A tryptophan on a loop, next to a tyrosine, was the most distinctive residue of the site on this target, a DinB-like domain-containing protein from Candidatus Glassbacteria. The site also ran along a helix rich in acids and histidines. The binder was a 71-residue minibinder. Every structure and every verdict on binding here came from calculation, and none from experiment.

Target sequence: MASINRQSYLKDIQAARKQLERISETQASSPLEPGHWAPKQILGHLIDSAANNHQRFVRAQEVEFLDFPSYNQTHWVEAAGYKNIEWPVLVALWANYNLLLANIIAHIPEQKLGVICTAYWNKPPRDRLRLDELIDGYFEHLNHHVDQLLALVKN

Starting binder: VLDRLLSEPGGRARLYFRALRVIRRRFQAASDAGDRARLRALADSPPSSGDFDFDSPLTEEGLRRLAAVVQ

Predicted structure:
Amino acid sequence: MASINRQSYLKDIQAARKQLERISETQASSPLEPGHWAPKQILGHLIDSAANNHQRFVRAQEVEFLDFPSYNQTHWVEAAGYKNIEWPVLVALWANYNLLLANIIAHIPEQKLGVICTAYWNKPPRDRLRLDELIDGYFEHLNHHVDQLLALVKN
Amino acid sequence: VLDRLLSEPGGRARLYFRALRVIRRRFQAASDAGDRARLRALADSPPSSGDFDFDSPLTEEGLRRLAAVVQ
Repeated sequence: MASINRQSYLKDIQAARKQLERISETQASSPLEPGHWAPKQILGHLIDSAANNHQRFVRAQEVEFLDFPSYNQTHWVEAAGYKNIEWPVLVALWANYNLLLANIIAHIPEQKLGVICTAYWNKPPRDRLRLDELIDGYFEHLNHHVDQLLALVKN
Repeated sequence: VLDRLLSEPGGRARLYFRALRVIRRRFQAASDAGDRARLRALADSPPSSGDFDFDSPLTEEGLRRLAAVVQ
């Protein structure tokens, strides 16, 4: 709880969900720029981030130091085949997974928020951050991509 | 300030997250002002994402781009 207000976060997720639902299936399937991800892949990337951090946030509570691998985001998006999944399904999954993640975060014991985790690149030197810093970073990254998607809704 | 951030364990990640916060503030201001060109530019100017594959933005070029955002 120290670095996140659970009620405010839940409200923000629900507001974003409502706006994301306004993106059409055609628009969700169209790359933002040639050679770049389409909205389905961007939202899928956020689902992957939620899945990865689900493990990080829970595993960090079991240890005094967490050595946690990075992942190949492009491969995860390709392997999941997000472009083949209906947009409303992806939006629902993203929103619901983040509701679960918010509950997990809210129940992290205070004394575990300072656990040092390795993060990012798979090759040395790897960053070392406190769990609460990684929680904040998770939401900064999520917010960046949600903003990117919501810019499409304004049209 | 940036030299200190980059010399610390986790400094590159902290620079990235700081850049994202700056971009978000600019995005909100452009949205409030109804500046559609600015919104598009900010949306099309992605730092590396990832959980958190920094290889691309944390090359020397990527670090320079992030540092420019936070100044």

At the start, the binder's second helix lay across the site. Its R12 and R14 formed salt bridges with target D127 and E133, and its A13 rested against target Y120 and L129. A long binder loop reached the target's tryptophan, W121. Each round edited the current lead, at first this design, and edited positions always refer to the binder.

Round 1 changed R to Q at position 21 and D to E at position 51. The arginine had formed a salt bridge with target E140, while the aspartate had grazed target Y71 and Q73. The variant underperformed badly in silico and could not be placed reliably on the target. Losing the charge pair may have mattered, though neither edit was tested alone.

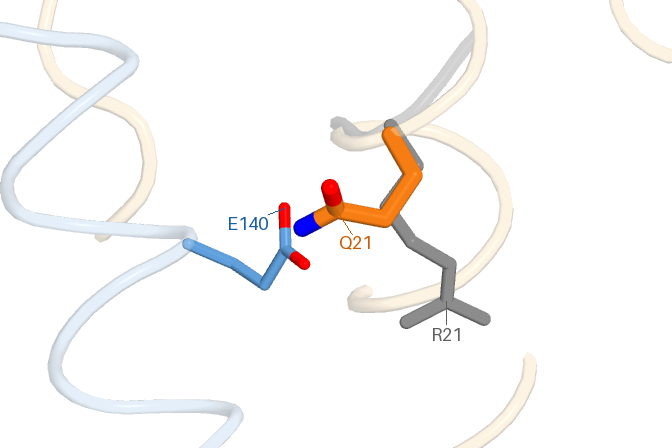
R to Q at position 21, laid onto the earlier pose, with the old side chain gray, the new one orange and target E140 blue. These views use one predicted model apiece and draw its polar contacts as dashes; the description keeps to bonds found in a majority of the models.

Round 2 changed S to R at position 31, F to P at position 54 and L to F at position 58. The serine had lacked a steady partner, the phenylalanine had lain against target Y120 and W121, and the leucine against W121. The calculation favored this variant, which became the current lead. In a shifted pose, binder R31 paired with target D147, P54 met target Y71, and F58 kept the tryptophan contact. Binder R24 switched from target D147 to D12, so engaging both acids may have contributed.

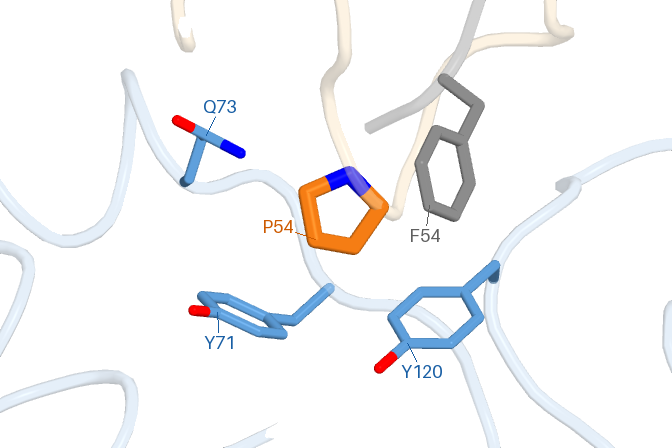
F to P at position 54, with the old binder laid onto the new pose near target Y71, Q73 and Y120.

Round 3 tried R to S at position 31 and D to Q at position 44. The arginine had paired with target D147, and the aspartate had sat near the like charge of target E33. The combination was strongly disfavored by the calculation. No dependable pose emerged, which suggested that any relief of repulsion failed to offset the lost salt bridge.

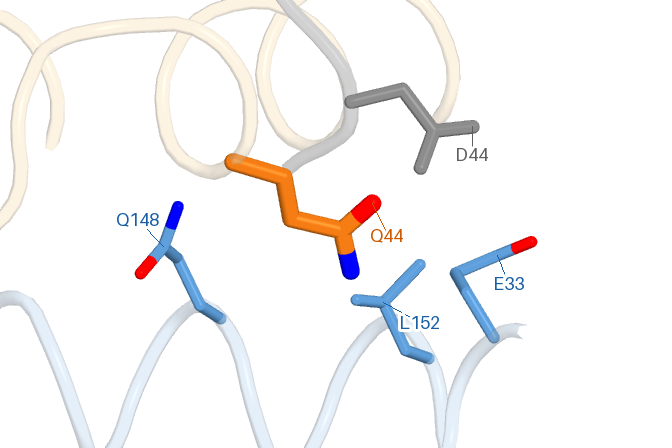
D to Q at position 44, laid onto the earlier pose near target E33, Q148 and L152.

Round 4 combined R to S at position 31, D to A at position 32, P to F at position 54 and F to L at position 58. The aspartate had made no steady contact, and the others had met target D147, Y71 and W121, respectively. This variant underperformed in silico. Binder F54 returned to the target's aromatic pair and binder R24 to target D147. As a near reversal of round 2, it supported those edits as a group.

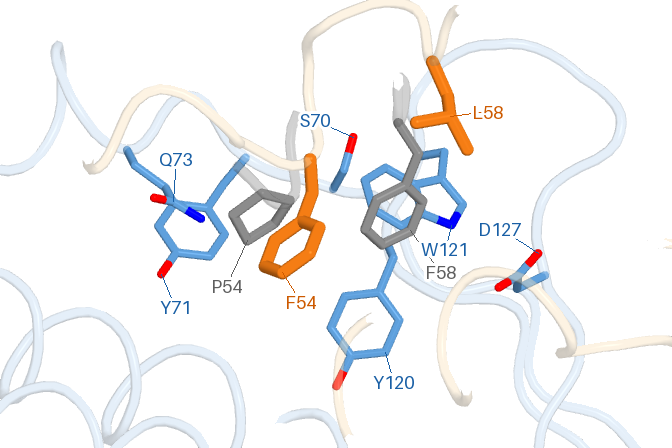
P to F at position 54 and F to L at position 58, near target Y71, Y120 and W121.

Round 5 changed Y to F at position 16, L to R at position 20, R to M at position 24 and D to H at position 53. The leucine had nestled among target E140, H141 and H144, and the arginine had engaged target D12 and N143. The tyrosine had brushed target H141, and the aspartate had no steady partner. The calculation disfavored the set by a wide margin. Binder R20 gained a salt bridge to target E140 and binder F16 reached target W121, but the bridge to target D12 disappeared, as did binder A43's hold on target Q148. The new contacts apparently did not repay the losses.

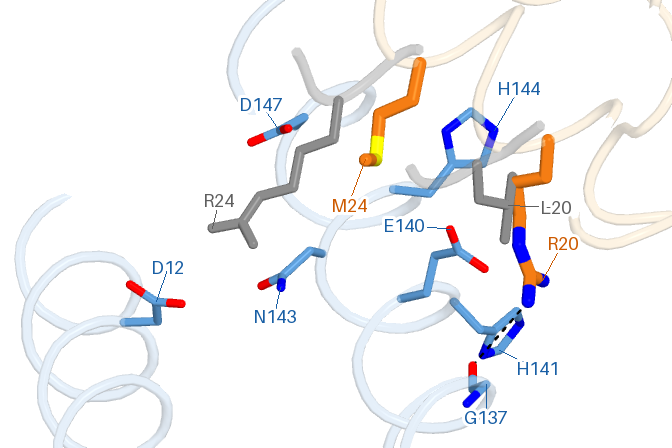
L to R at position 20 and R to M at position 24, near target D12, E140, H141 and H144.

In round 6 the edits were F to Q at position 52, which had skimmed target Q73, and S to T at position 56, which had no lasting contact. The variant tied with the current lead in silico and was not kept. The backbone of binder Q52 hydrogen-bonded to target T74, to no evident advantage, and the threonine found no partner.

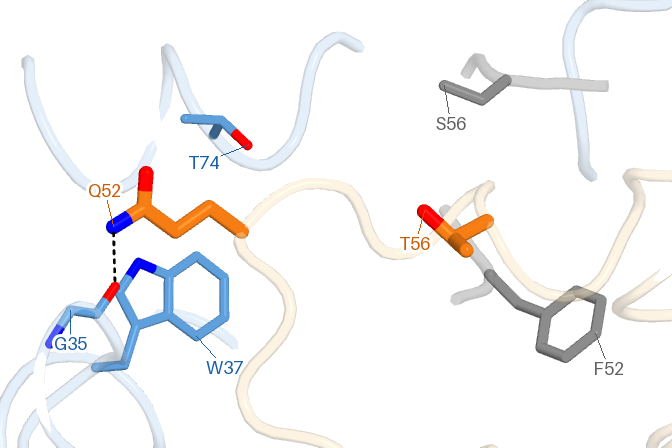
F to Q at position 52 and S to T at position 56, with the old binder laid onto the new pose near target G35, W37 and T74.

Round 7 changed D to W at position 55 and P to M at position 57. The aspartate had grazed target N72 and N122, and the proline had rested on target W121. The calculation showed no real preference, so the current lead stayed. The new tryptophan met target W121 while the methionine let go, plausibly an even trade.

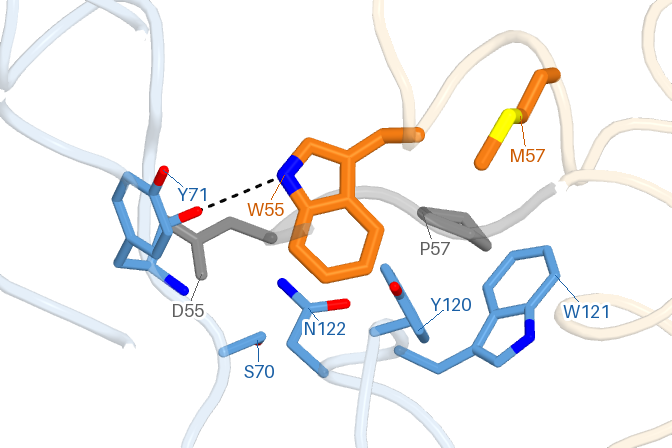
D to W at position 55 and P to M at position 57, with the old binder laid onto the new pose near target W121 and N122.

Round 8 brought Y to A at position 16, F to L at position 17, R to I at position 31 and F to Q at position 52. Binder F17 had lain against target Y120 and G137, and R31 had paired with target D147. The other two had lightly touched target H141 and Q73. The variant underperformed severely in silico, with no trustworthy pose. Removing two rings and a salt bridge from the main helix was probably too much together.

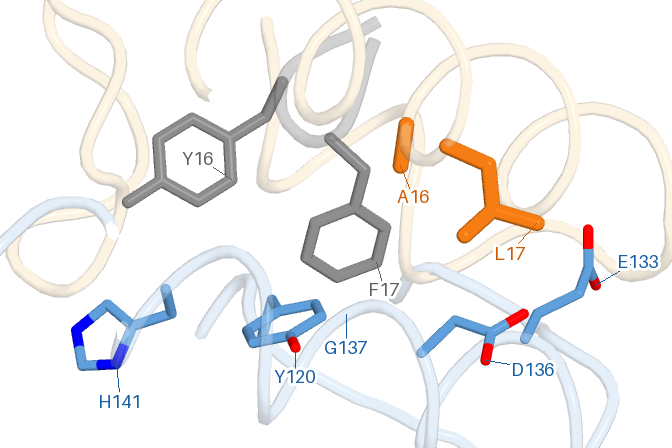
F to L at position 17 and Y to A at position 16, laid onto the earlier pose near target Y120, G137 and H141.

Round 9 changed R to E at position 4, D to L at position 44, P to I at position 47 and P to G at position 57. The arginine had no steady contact, the aspartate had faced target E33, and the prolines had respectively brushed target H144 and rested on target W121. The variant outperformed the current lead in silico and replaced it. Binder L44 settled against target E33, H36 and L152, and binder S48 gained hydrogen bonds to target H144 and Q148. Exchanging a repelled acid for a nonpolar side chain seemed the likeliest cause, although that edit was not isolated.

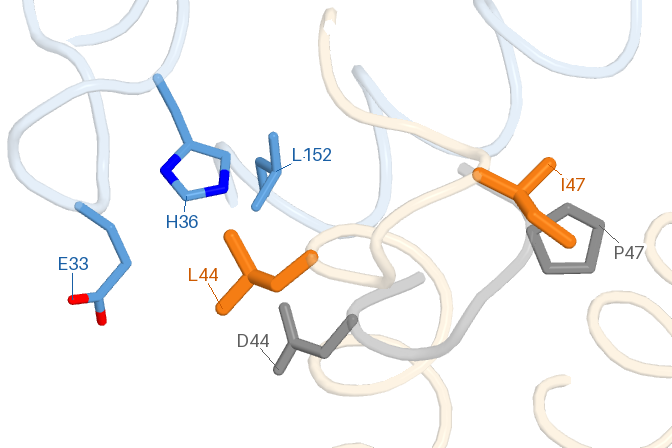
D to L at position 44 and P to I at position 47, near target E33, H36 and L152.

Round 10 tried G to F at position 11, L to K at position 20 and L to E at position 39. Binder L20 had sat among target E140, H141 and H144, while the other two had grazed target D127 and A151. The calculation heavily disfavored the result. Of the leucine's partners, the lysine kept only target H144. As in round 5, a long charged side chain may have suited this spot less well than a compact nonpolar one.

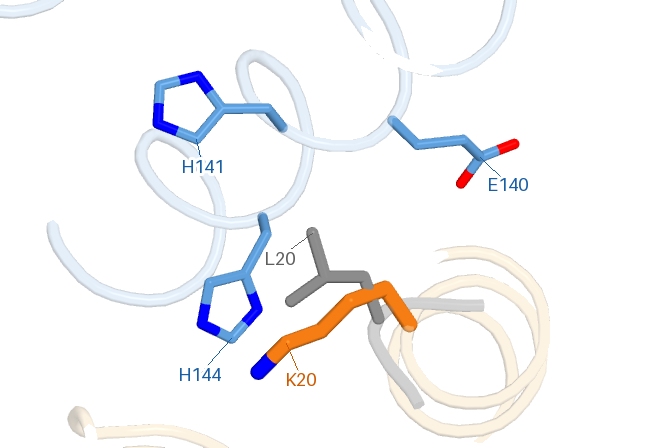
L to K at position 20, near target E140, H141 and H144.

Round 11 changed F to Y at position 17, which had met target Y120 and G137, and R to A at position 24, which had met target D12 and N143. The variant came out about level in silico and was set aside. Binder Y17 stayed on target G137 and hydrogen-bonded to target Y120, while the alanine lost the salt bridge. Either that bridge was dispensable or the tyrosine compensated for it.

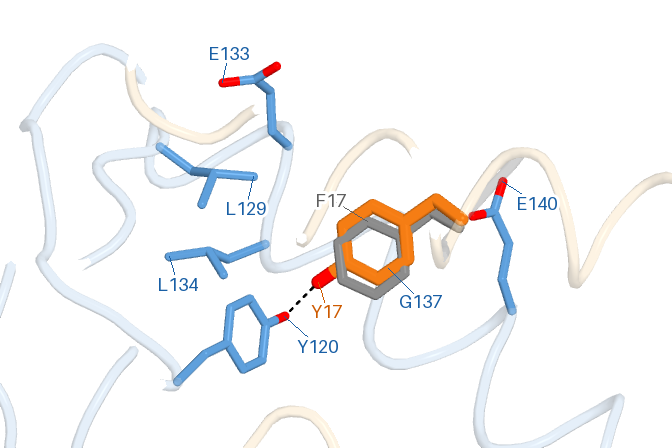
F to Y at position 17, near target Y120 and G137.

Round 12 changed G to P at position 50, previously without a steady partner, and S to N at position 56, previously just touching target N122. The pair was favored by the calculation and carried forward. Binder P50 lay against target H36 and W37, N56 hydrogen-bonded to target N122, and binder positions 50, 52 and 53 gained hydrogen bonds with target Q73. Proline restricts a backbone that glycine leaves flexible, so it may have steadied the loop, while asparagine offered a longer reach than serine.

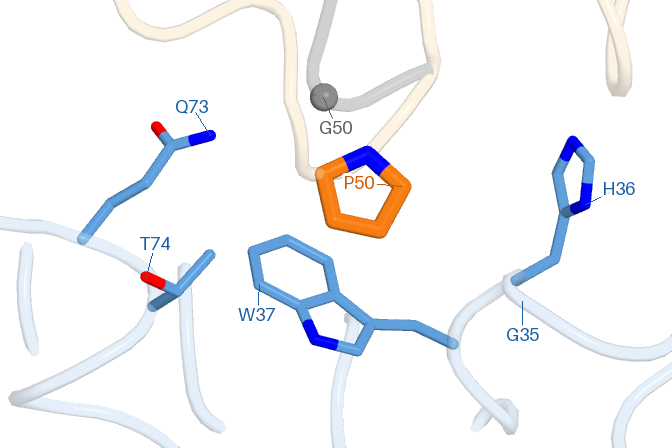
G to P at position 50, near target H36, W37 and Q73.

Round 13 combined F to L at position 17, L to I at position 20, R to L at position 24 and G to D at position 57. The phenylalanine had covered target Y120 and G137, the leucine target E140, H141 and H144, and the arginine target D12 and N143. The glycine had skimmed target W121. In silico, the variant underperformed. Binder L17 made only glancing contacts, I20 missed target H141, and the loop lost some bonds to target Q73. Looser packing probably outweighed new polar contacts elsewhere.

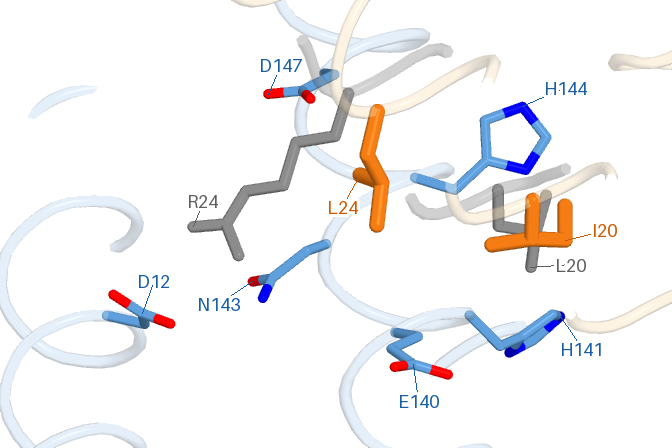
R to L at position 24 and L to I at position 20, near target D12, E140, H141 and H144.

Round 14 changed F to R at position 27, L to M at position 44 and G to I at position 57. The ring had spanned target D147, Q148 and A151, the leucine had met target H36 and L152, and the glycine had grazed target W121. The calculation sharply disfavored these edits. Binder R27 paired with target D147 as binder R31 lost that bridge, and the methionine missed target H36. The arginines may have competed for one acid, leaving nothing to repay the ring's lost packing.

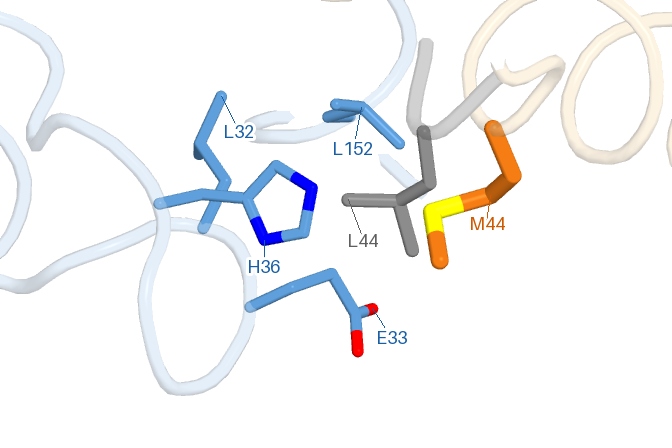
L to M at position 44, near target E33, H36 and L152.

Round 15 made three edits at residues with no steady target contact: E to D at position 8, R to E at position 36 and R to Q at position 65. Performance in silico was essentially unchanged, and the current lead stood. Only binder E36 brushed the target, at N155, so these positions probably lay too far out to matter much.

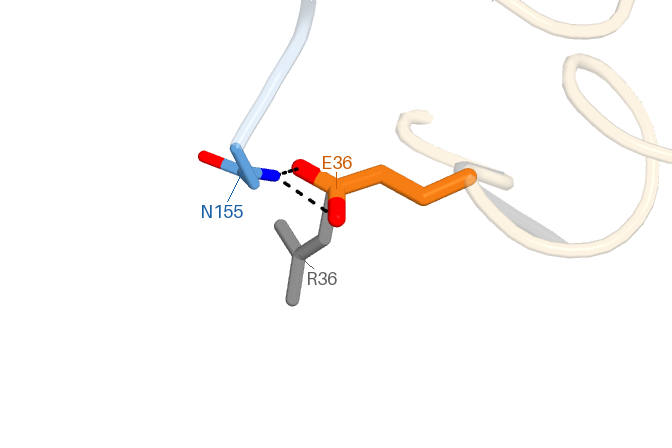
R to E at position 36, near target N155.

Round 16 changed L to I at position 20, A to M at position 43, D to N at position 53 and G to A at position 57. The leucine had touched target E140, H141 and H144, the alanine target Q148 and L152, the aspartate target Q73, and the glycine, faintly, target W121. The variant greatly underperformed in silico. Binder M43 additionally reached target L32 and A151, but its neighbor L44 lost target H36 and L152, and the isoleucine again missed target H141. Crowding by methionine and a poorer fit by isoleucine were both plausible causes.

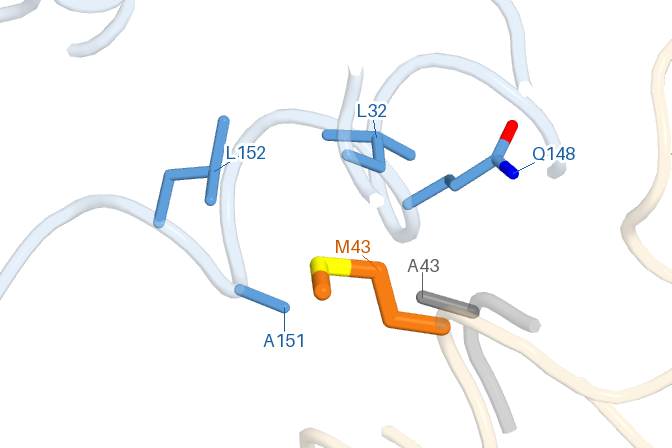
A to M at position 43, near target L32, Q148, A151 and L152.

Round 17 paired A to F at position 43 with L to G at position 44. Both old residues had leaned on target L152, with the alanine also bonding to target Q148 through its backbone and the leucine touching target H36. The pair was strongly disfavored by the calculation. The phenylalanine spread onto target L32, E33 and H36 but lost the backbone bond, the glycine made no steady contact, and binder R31 lost its salt bridge. Bulk at position 43 apparently could not stand in for the leucine.

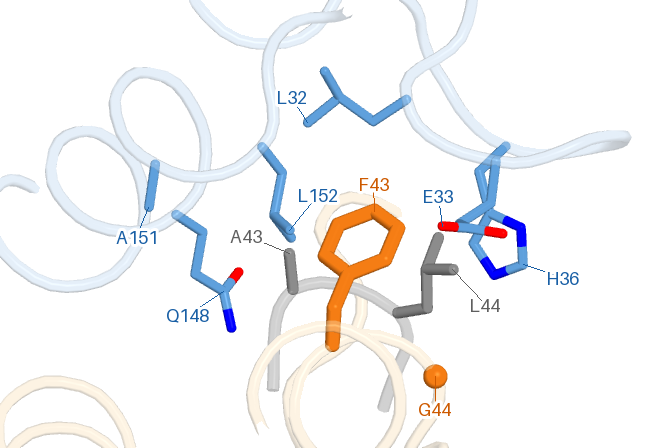
A to F at position 43 and L to G at position 44, near target H36, Q148 and L152.

Round 18 tried F to W at position 27, R to Q at position 31 and P to K at position 54. The phenylalanine had covered target D147, Q148 and A151, and the arginine had paired with D147. The proline by then rested on target Y120 and shared a backbone hydrogen bond with target W121. This variant underperformed by a large margin in silico. The tryptophan kept the same partners, but the glutamine had none, and the loop lost bonds to target Q73 and W121. Both the missing charge and a more flexible loop may have contributed.

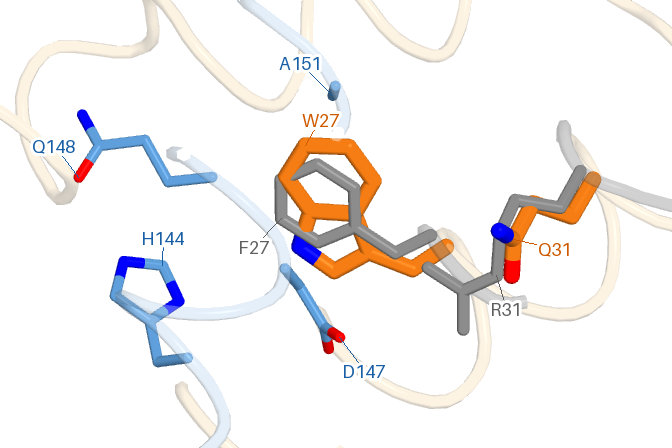
F to W at position 27 and R to Q at position 31, near target D147, Q148 and A151.

Round 19 changed F to L at position 17, I to V at position 23 and L to F at position 39. The first had lain on target Y120 and G137, while the others had grazed target H144 and A151. The calculation disfavored the variant heavily. Binder F39 settled on target A151, but L17 lost target Y120, and the loop's contacts with target H36, Y71 and W121 thinned. Leucine seemed unable to fill the ring's place, though it was never tested alone.

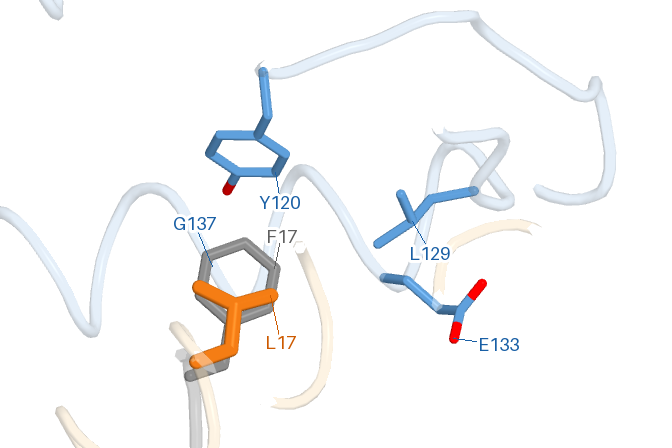
F to L at position 17, near target Y120, L129 and G137.

The best design overall came from round 12 and carried the edits of rounds 2, 9 and 12. It far outperformed the starting binder in silico, with a confidently predicted interface.

Final binder: VLDELLSEPGGRARLYFRALRVIRRRFQAARDAGDRARLRALALSPISSPDFDPDNGFTEEGLRRLAAVVQ

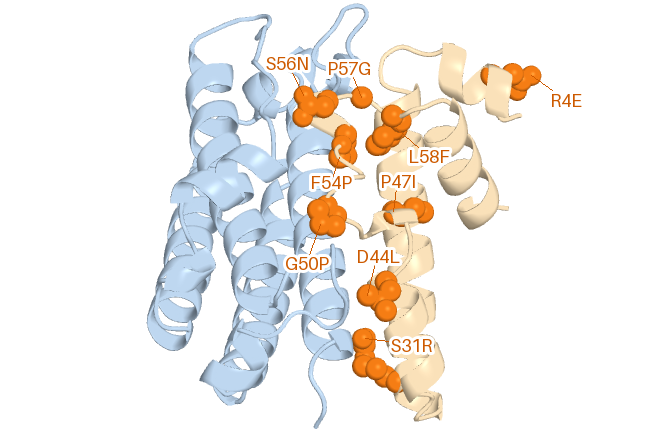
The final complex, with the target pale blue, the binder pale orange and side chains that differ from the start as orange spheres.

Overall, the predictions favored a binder helix with a nonpolar center and arginines facing the target's acids. That meant an aromatic ring at position 17 for target Y120 and G137, leucine at 20 for target H141 and H144, phenylalanine at 27 over target Q148 and A151, and arginine at 31 for target D147. Arginine at 21 also looked worth keeping, while the one at 24 appeared more negotiable. Binder R12, A13 and R14 held the region around target D127 and E133, but were never edited.

Beyond that helix, the predictions favored a small alanine at position 43 and leucine at 44 against target L152. They also favored a loop with prolines at 50 and 54, asparagine at 56 and phenylalanine at 58, hydrogen-bonded along target Q73, W121 and N122. The things to avoid appeared to be leucine at 17, a positive charge or isoleucine at 20, loss of arginine at 31, bulk at 43, and an acid at 44 beside target E33. Because edits always came in groups, each preference remained an inference, and added contacts often failed to improve predicted binding when established ones were lost.